Tuning a minibinder against a Ceratocystidaceae EthD domain-containing protein

The target was an EthD domain-containing protein from the fungal family Ceratocystidaceae, possibly just one domain of it. The site combined a helical stretch with neighbouring loops and strand residues, and the helical minibinder facing it had 79 residues.

Target sequence: MSGTGTFSVSFTYVNDPKASFDLDYYLKTHMPLVESKWKEFGLLGYKVVQYDTSDPDNQPPLRVVCISTWKDEASWKNAFAQSCTAAILDDVPNFSSIPVKPYTGIFY

Starting binder: MSSRRLRVLLSNLEFALSMLLQADDEEEAQRLIRIVPRAVDRFVEAVREDGDPEDLEAEAREKIEELREVVRFLEARSS

Co-folded model of the target and the binder:
């Protein structure tokens, strides 16, 4: 589902050059885990962006963002409140030494 | 570094606490307060296993106390 008014949660990871982010694990293990747990509670889909850090003169403030799409804000809050969410949070140290920072929004 | 892992686990706790503070109703809040102890346990376990040279445990205690105050507040409202 996409279009005006669709609810979004962006999971952001800052571009800290001293920290690690294992994108392969994130895509092959973490995100499938997330889908398996939250899809029944209104997660519609997601896209992962890895920013280009190759240009020393144009360093992005973020390294990775997962932009997720939800049925609505209530569904997102309900999904996070499920006991299965503990497994999702427990998995974060397995791919990232960067703290996750979530932001909610609306697609237009 | 072990301190970076602790910071990730602390951010998980902060994330869960933030969601608790935004809860829509008592039922949602009650489910969320069951998740926060897991995040606390993971943090405490990591301190035990890895050490805590930056004393992030002190910061975590503040978040845990904030959680207890929120729970007391919500319980008072639910009666």

All structures and effects came from computational prediction, and none was measured. Mutations always refer to the binder, and each trial was built on and compared with the current lead, initially the starting binder.

Trial 1. After p.Ala16Phe and p.Leu32Trp, the binder showed a large predicted loss in affinity. Ala16 in helix 1 and Leu32 in helix 2 had both rested against target Phe80, with Leu32 also reaching target Ala81. The variant could not be placed reliably, so its contacts were unknown. Two added aromatic side chains may have overcrowded that spot.

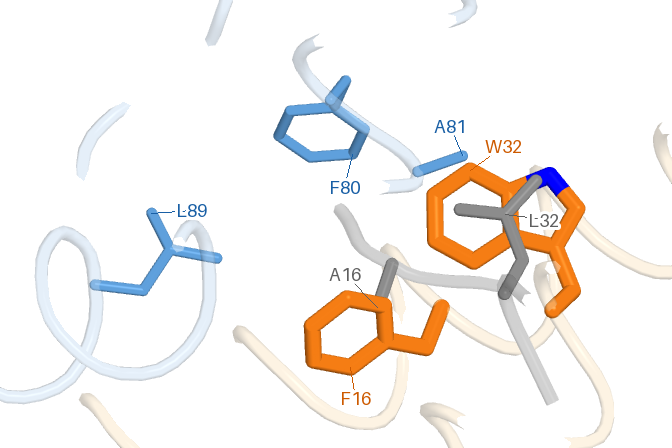
Binder p.Leu32Trp and p.Ala16Phe near target Phe80, Ala81 and Leu89, with old side chains gray, new ones orange and target residues blue. Each close-up shows one of several predicted models, with close polar atoms joined by dashes; the text follows the consensus of the predictions, so the two can differ.

Trial 2. Together, p.Arg4Lys and p.Arg42Tyr made the modelled binder less sticky toward the target. In helix 1, Lys4 traded arginine's salt bridge to target Asp16 for a hydrogen bond to the backbone of target Lys18. In helix 2, uncharged Tyr42 still touched target Asp90 but could not form a salt bridge. Either change could have been responsible.

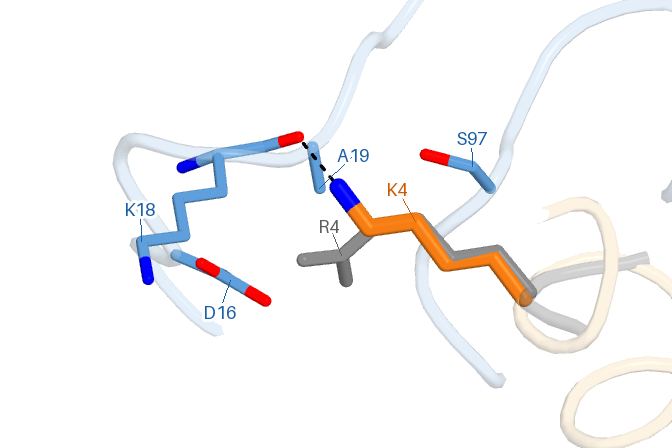
Binder p.Arg4Lys with target Asp16, Lys18, Ala19 and Ser97.

Trial 3. Incorporating p.Arg5Lys and p.Arg42Gln sharply reduced predicted affinity. Position 5 in helix 1 had no lasting target contact either way. Shorter, neutral Gln42 lost the salt bridge and only grazed target Asp90, making it the likelier cause.

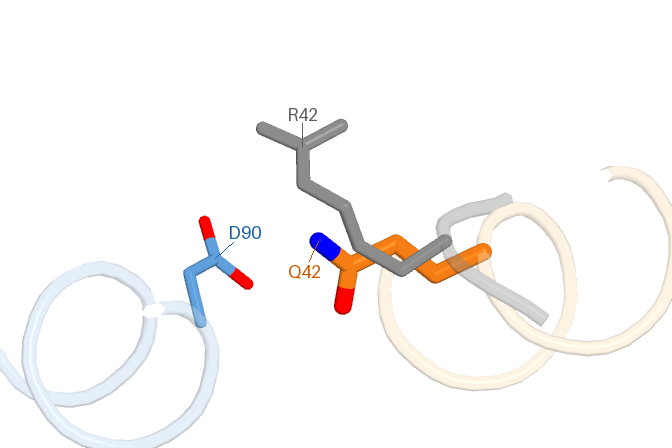
Binder p.Arg42Gln with target Asp90.

Trial 4. For p.Glu28Arg with p.Leu32Phe, both in helix 2, the predicted outcome was a loss of affinity. Phe32 kept leucine's contacts. Arg28 stayed against target Lys77 but lost glutamate's hydrogen bond to the backbone of target Asn78, and the salt bridge from binder Asp24 to that lysine also disappeared. Placing a positive charge beside another was a plausible cost.

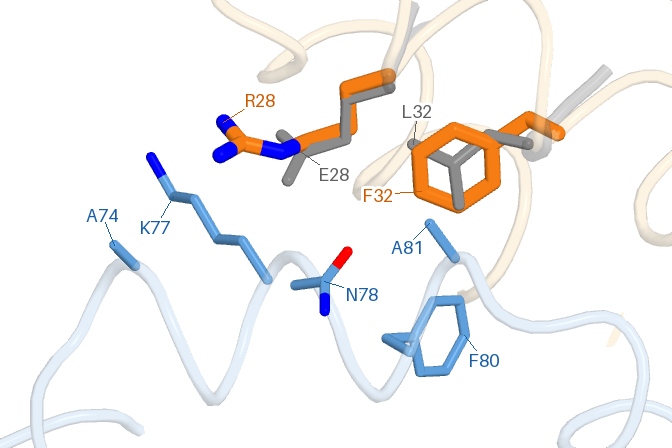
Binder p.Glu28Arg and p.Leu32Phe with target Lys77, Asn78, Phe80 and Ala81.

Trial 5. With p.Arg7Thr and p.Asp24Ala, computed binding went down. Position 7 in helix 1 only brushed target Pro99 before and after. Ala24, in the loop between the first two helices, gave up the salt bridge to target Lys77. That was the clearest loss, though the pairing left its role uncertain.

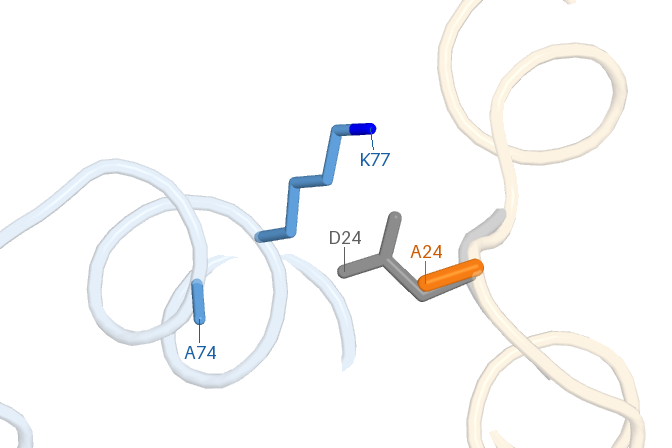
Binder p.Asp24Ala with target Ala74 and Lys77.

Trial 6. Predicted binding by the p.Ile35Leu and p.Pro37Glu variant surpassed that of the current lead. Ile35 had touched target Ala81 and Thr85, and leucine, branching farther from the backbone, added target Phe80 and Ala86. Position 37 stayed clear of the target, but removing a proline may have steadied helix 2. Either could have helped, and both were carried forward in the new lead.

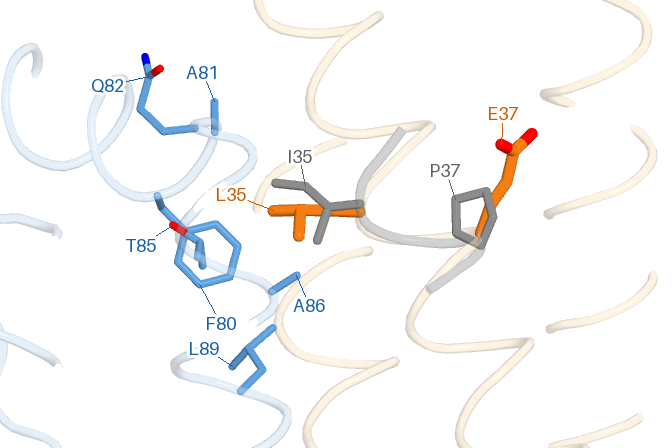
Binder p.Ile35Leu and p.Pro37Glu with target Phe80, Ala81, Thr85 and Ala86.

Trial 7. After p.Arg7Ile and p.Asn12Val, both in helix 1, predicted affinity was about level with the current lead. Ile7 settled more firmly against target Pro99. Val12 lost asparagine's hydrogen bond to the backbone of target Leu89, but still touched that residue and added target Val92. Nonpolar contact may have offset the lost bond. Neither mutation was kept.

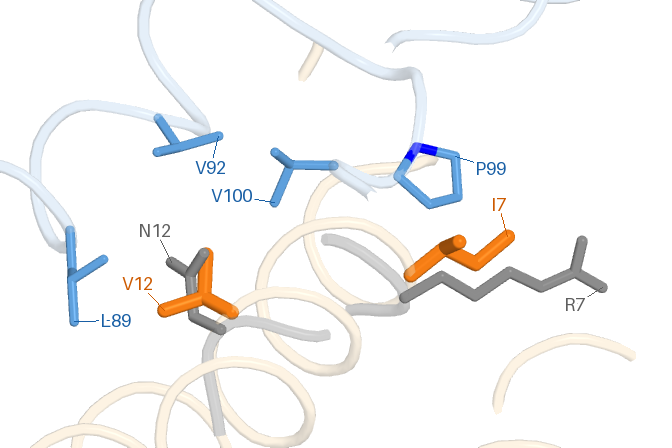
Binder p.Asn12Val and p.Arg7Ile with target Leu89, Val92 and Pro99.

Trial 8. The pair p.Ala16Ser and p.Leu35Phe rendered the binder less sticky in the model. Ser16 only skimmed target Phe80 and Leu89, while Phe35 exchanged contact with target Ala81 for Leu89. A hydroxyl or a rigid ring may have suited this nonpolar patch poorly, but the contacts, which included gains elsewhere, did not explain the drop.

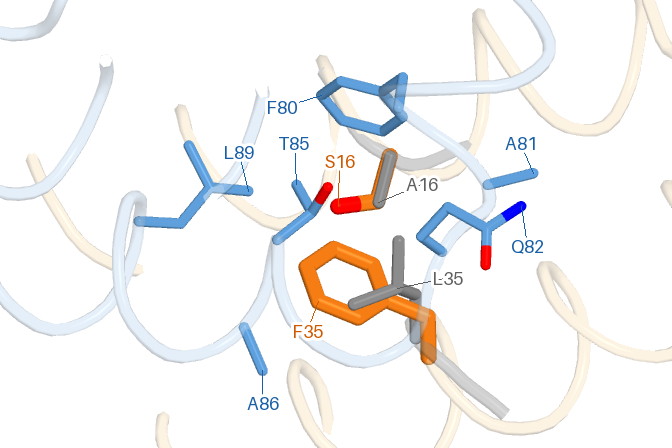
Binder p.Leu35Phe and p.Ala16Ser with target Phe80, Ala81, Thr85, Ala86 and Leu89.

Trial 9. Introducing p.Ser11Ile and p.Ala16Leu in helix 1 greatly reduced expected affinity. Ile11 lay against target Pro99 as serine had, and Leu16 pressed on target Phe80 and Leu89. Meanwhile, binder Leu35 lost target Phe80 and binder Arg4 lost its salt bridge. The extra bulk may have disturbed how the binder sat.

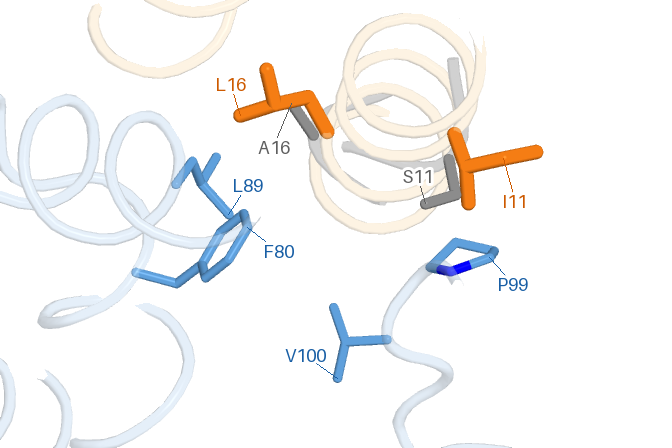
Binder p.Ser11Ile and p.Ala16Leu with target Phe80, Leu89 and Pro99.

Trial 10. For p.Val8Ala with p.Asn12Val, the prediction was lower affinity. Val8 in helix 1 had nestled among target Val92, Pro93, Ser97, Ile98 and Pro99, whereas alanine reached only Ser97. Val12 behaved as in trial 7, where it had been tolerated, so the underfilled space at position 8 was the likelier cause.

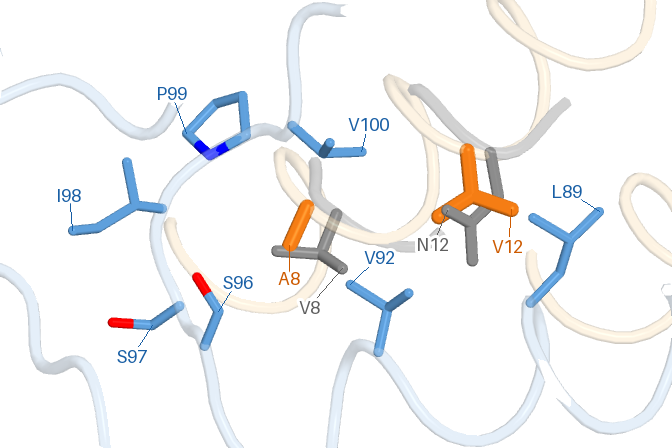
Binder p.Val8Ala and p.Asn12Val with target Leu89, Val92, Ser97, Ile98 and Pro99.

Trial 11. With p.Arg4Glu and p.Ser11Pro, predicted binding fell steeply. Glu4 kept only target Ser97 and put a negative charge where arginine had paired with target Asp16. Pro11 still touched target Pro99, but proline lacks the amide hydrogen needed within a helix. Charge repulsion, helix distortion or both could have contributed.

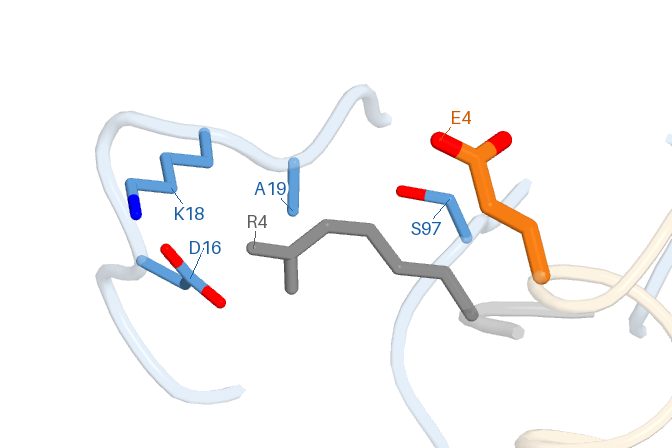
Binder p.Arg4Glu with target Asp16, Lys18, Ala19 and Ser97.

Trial 12. Modelled binding by the p.Ser11Ala and p.Glu28Ile variant resembled that of the current lead, which stayed in place. Ala11 preserved the contact with target Pro99. Ile28 shifted from target Lys77 to Asn78 and Ala81, and binder Asp24 lost its salt bridge. That bridge was therefore apparently replaceable, at least here.

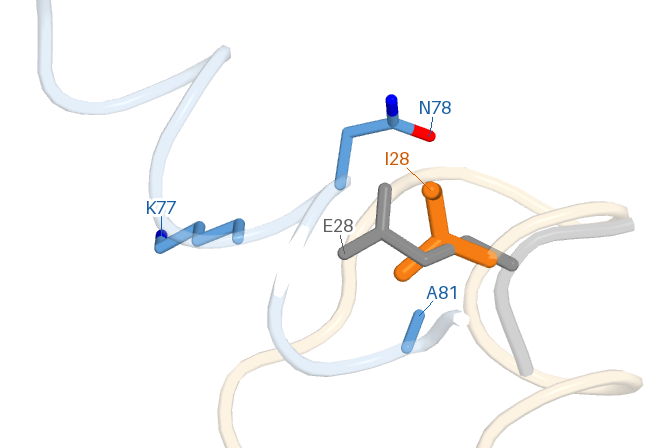
Binder p.Glu28Ile with target Lys77, Asn78 and Ala81.

Trial 13. After p.Phe15Leu and p.Leu32Phe, the binder showed rough parity in predicted affinity with the current lead. Phe15 in helix 1 had contacted target Phe11, Trp76, Phe80 and Pro102, and leucine retained only the last two. Phe32 again matched leucine's contacts. A smaller hydrophobe seemed sufficient at 15 in this pairing, but neither mutation was adopted.

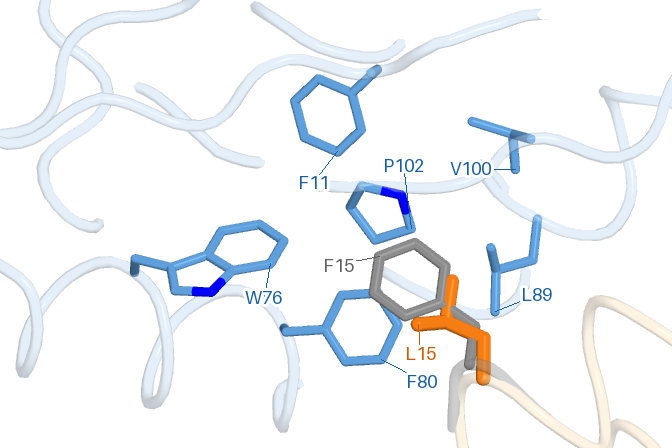
Binder p.Phe15Leu with target Phe11, Trp76, Phe80 and Pro102.

Trial 14. Combining p.Ser11Gly and p.Arg31Asp left the modelled binder about as sticky as before. Gly11 made only glancing contact with target Pro99 and Val100. In helix 2, Asp31 touched target Ala81 just as arginine had, and that neutral partner presumably cared little about charge. The current lead stood.

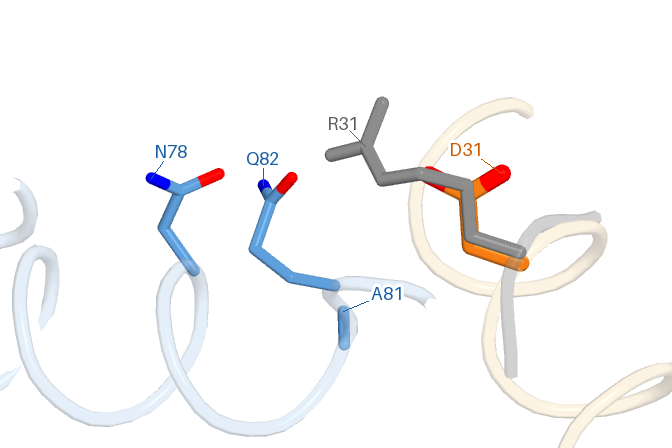
Binder p.Arg31Asp with target Asn78, Ala81 and Gln82.

Trial 15. Incorporating p.Arg31Asp and p.Asp50His did not appreciably alter predicted affinity, and neither was kept. Asp31 again held the contact with target Ala81. Position 50, farther along helix 2, did not engage the target with either side chain, which fitted the flat result.

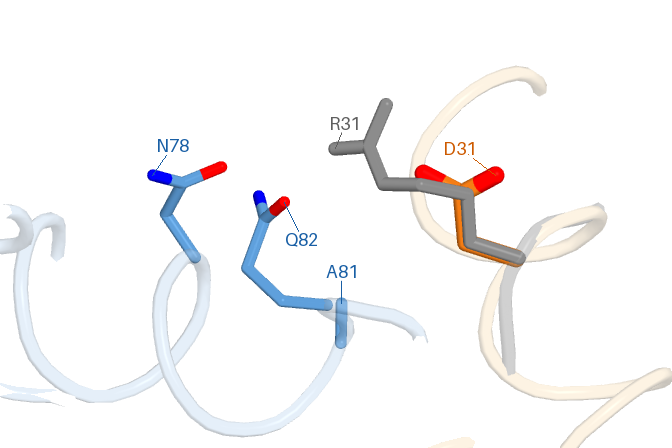
Binder p.Arg31Asp beside target Asn78, Ala81 and Gln82.

Trial 16. For p.Arg4Ala with p.Leu56Ile, the predicted outcome was essentially no change, and the current lead remained. Ala4 lost the salt bridge to target Asp16 and the contacts with target Lys18 and Ala19, while position 56 in helix 3 stayed off the interface. Arg4 thus looked dispensable, which shifted suspicion in trial 2 toward Tyr42.

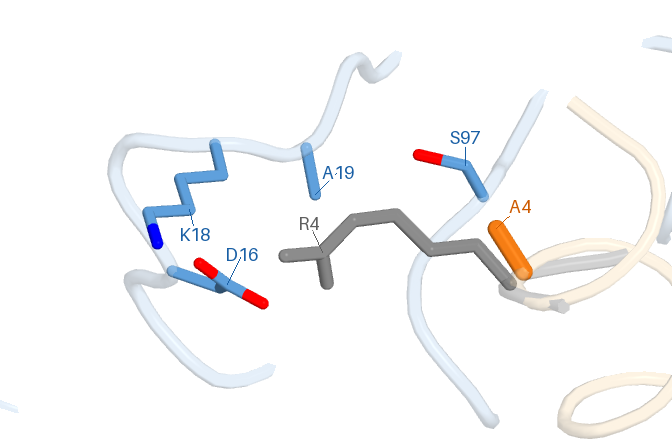
Binder p.Arg4Ala with target Asp16, Lys18, Ala19 and Ser97.

Trial 17. With p.Glu28Gln and p.Ala39Val, both in helix 2, computed binding went up. Neutral Gln28 kept the contact with target Lys77, and Val39 just reached target Leu89, which alanine had not. Binder Arg42 lost its salt bridge but stayed against target Asp90. Better nonpolar filling may have helped, though these small changes did not clearly explain the gain. Both mutations joined the lead.

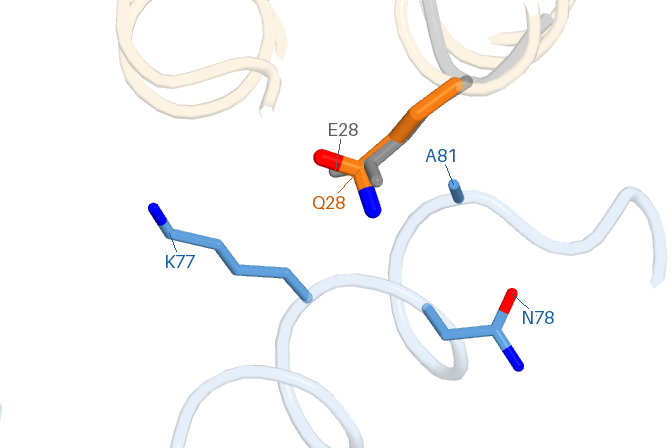
Binder p.Glu28Gln with target Lys77, Asn78 and Ala81.

Trial 18. Predicted binding by the p.Arg42Lys and p.Asp50His variant trailed that of the current lead. Lys42 still touched target Asp90, and His50, tolerated in trial 15, again made no lasting contact. That pointed to position 42, where arginine's broad guanidinium group may have offered something that positive charge alone did not.

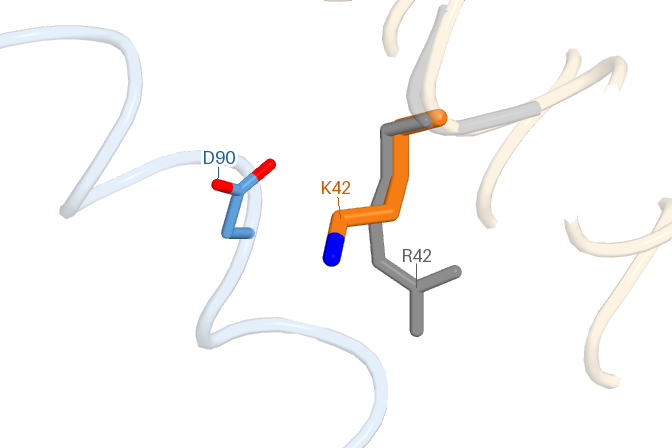
Binder p.Arg42Lys with target Asp90.

Trial 19. After p.Ser18Asp and p.Arg31Asp, expected affinity roughly matched the current lead, and neither was retained. Position 18 in helix 1 had no stable target contact before or after, and Asp31 once more sat against target Ala81. Both positions seemed to accept a negative charge.

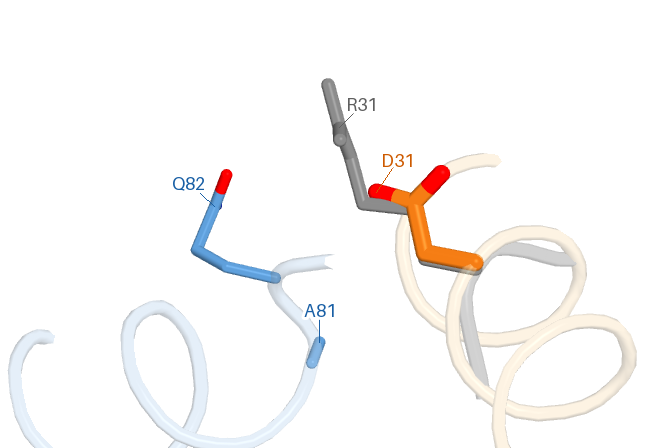
Binder p.Arg31Asp with target Ala81 and Gln82.

The best design overall came from trial 17 and carried p.Glu28Gln, p.Ile35Leu, p.Pro37Glu and p.Ala39Val. It was predicted to bind far better than the starting binder, with a confidently modelled interface.

Final binder: MSSRRLRVLLSNLEFALSMLLQADDEEQAQRLIRLVERVVDRFVEAVREDGDPEDLEAEAREKIEELREVVRFLEARSS

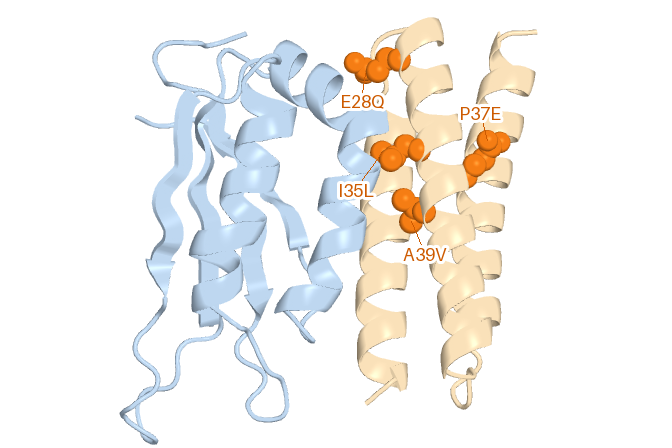
The whole final complex, with the target pale blue, the binder pale orange and side chains that differ from the start as orange spheres.

The predictions favored a closely fitted nonpolar face on the first two helices, though paired mutations made every single-position preference an inference. Binder Phe15, Met19, Leu32 and Leu35 gathered around target Phe80, binder Val8 lay against target Val92 and Pro93, and binder Asn12 hydrogen-bonded to the backbone of target Leu89. Valine did better than alanine at 8, alanine was favored at 16, and small residues suited 11. The gains came with Leu35 plus Glu37, and Gln28 plus Val39.

Around that core, the predictions favored arginine at binder position 42, facing target Asp90 alongside binder Arg38. Near target Lys77, they favored keeping binder Asp24 and avoiding a positive charge at 28. Position 31 accepted either charge, and position 4 tolerated alanine. The other choices to avoid, judging from the largest predicted losses, were bulk at 16, tryptophan at 32, isoleucine or proline at 11, glutamate at 4 and glutamine at 42.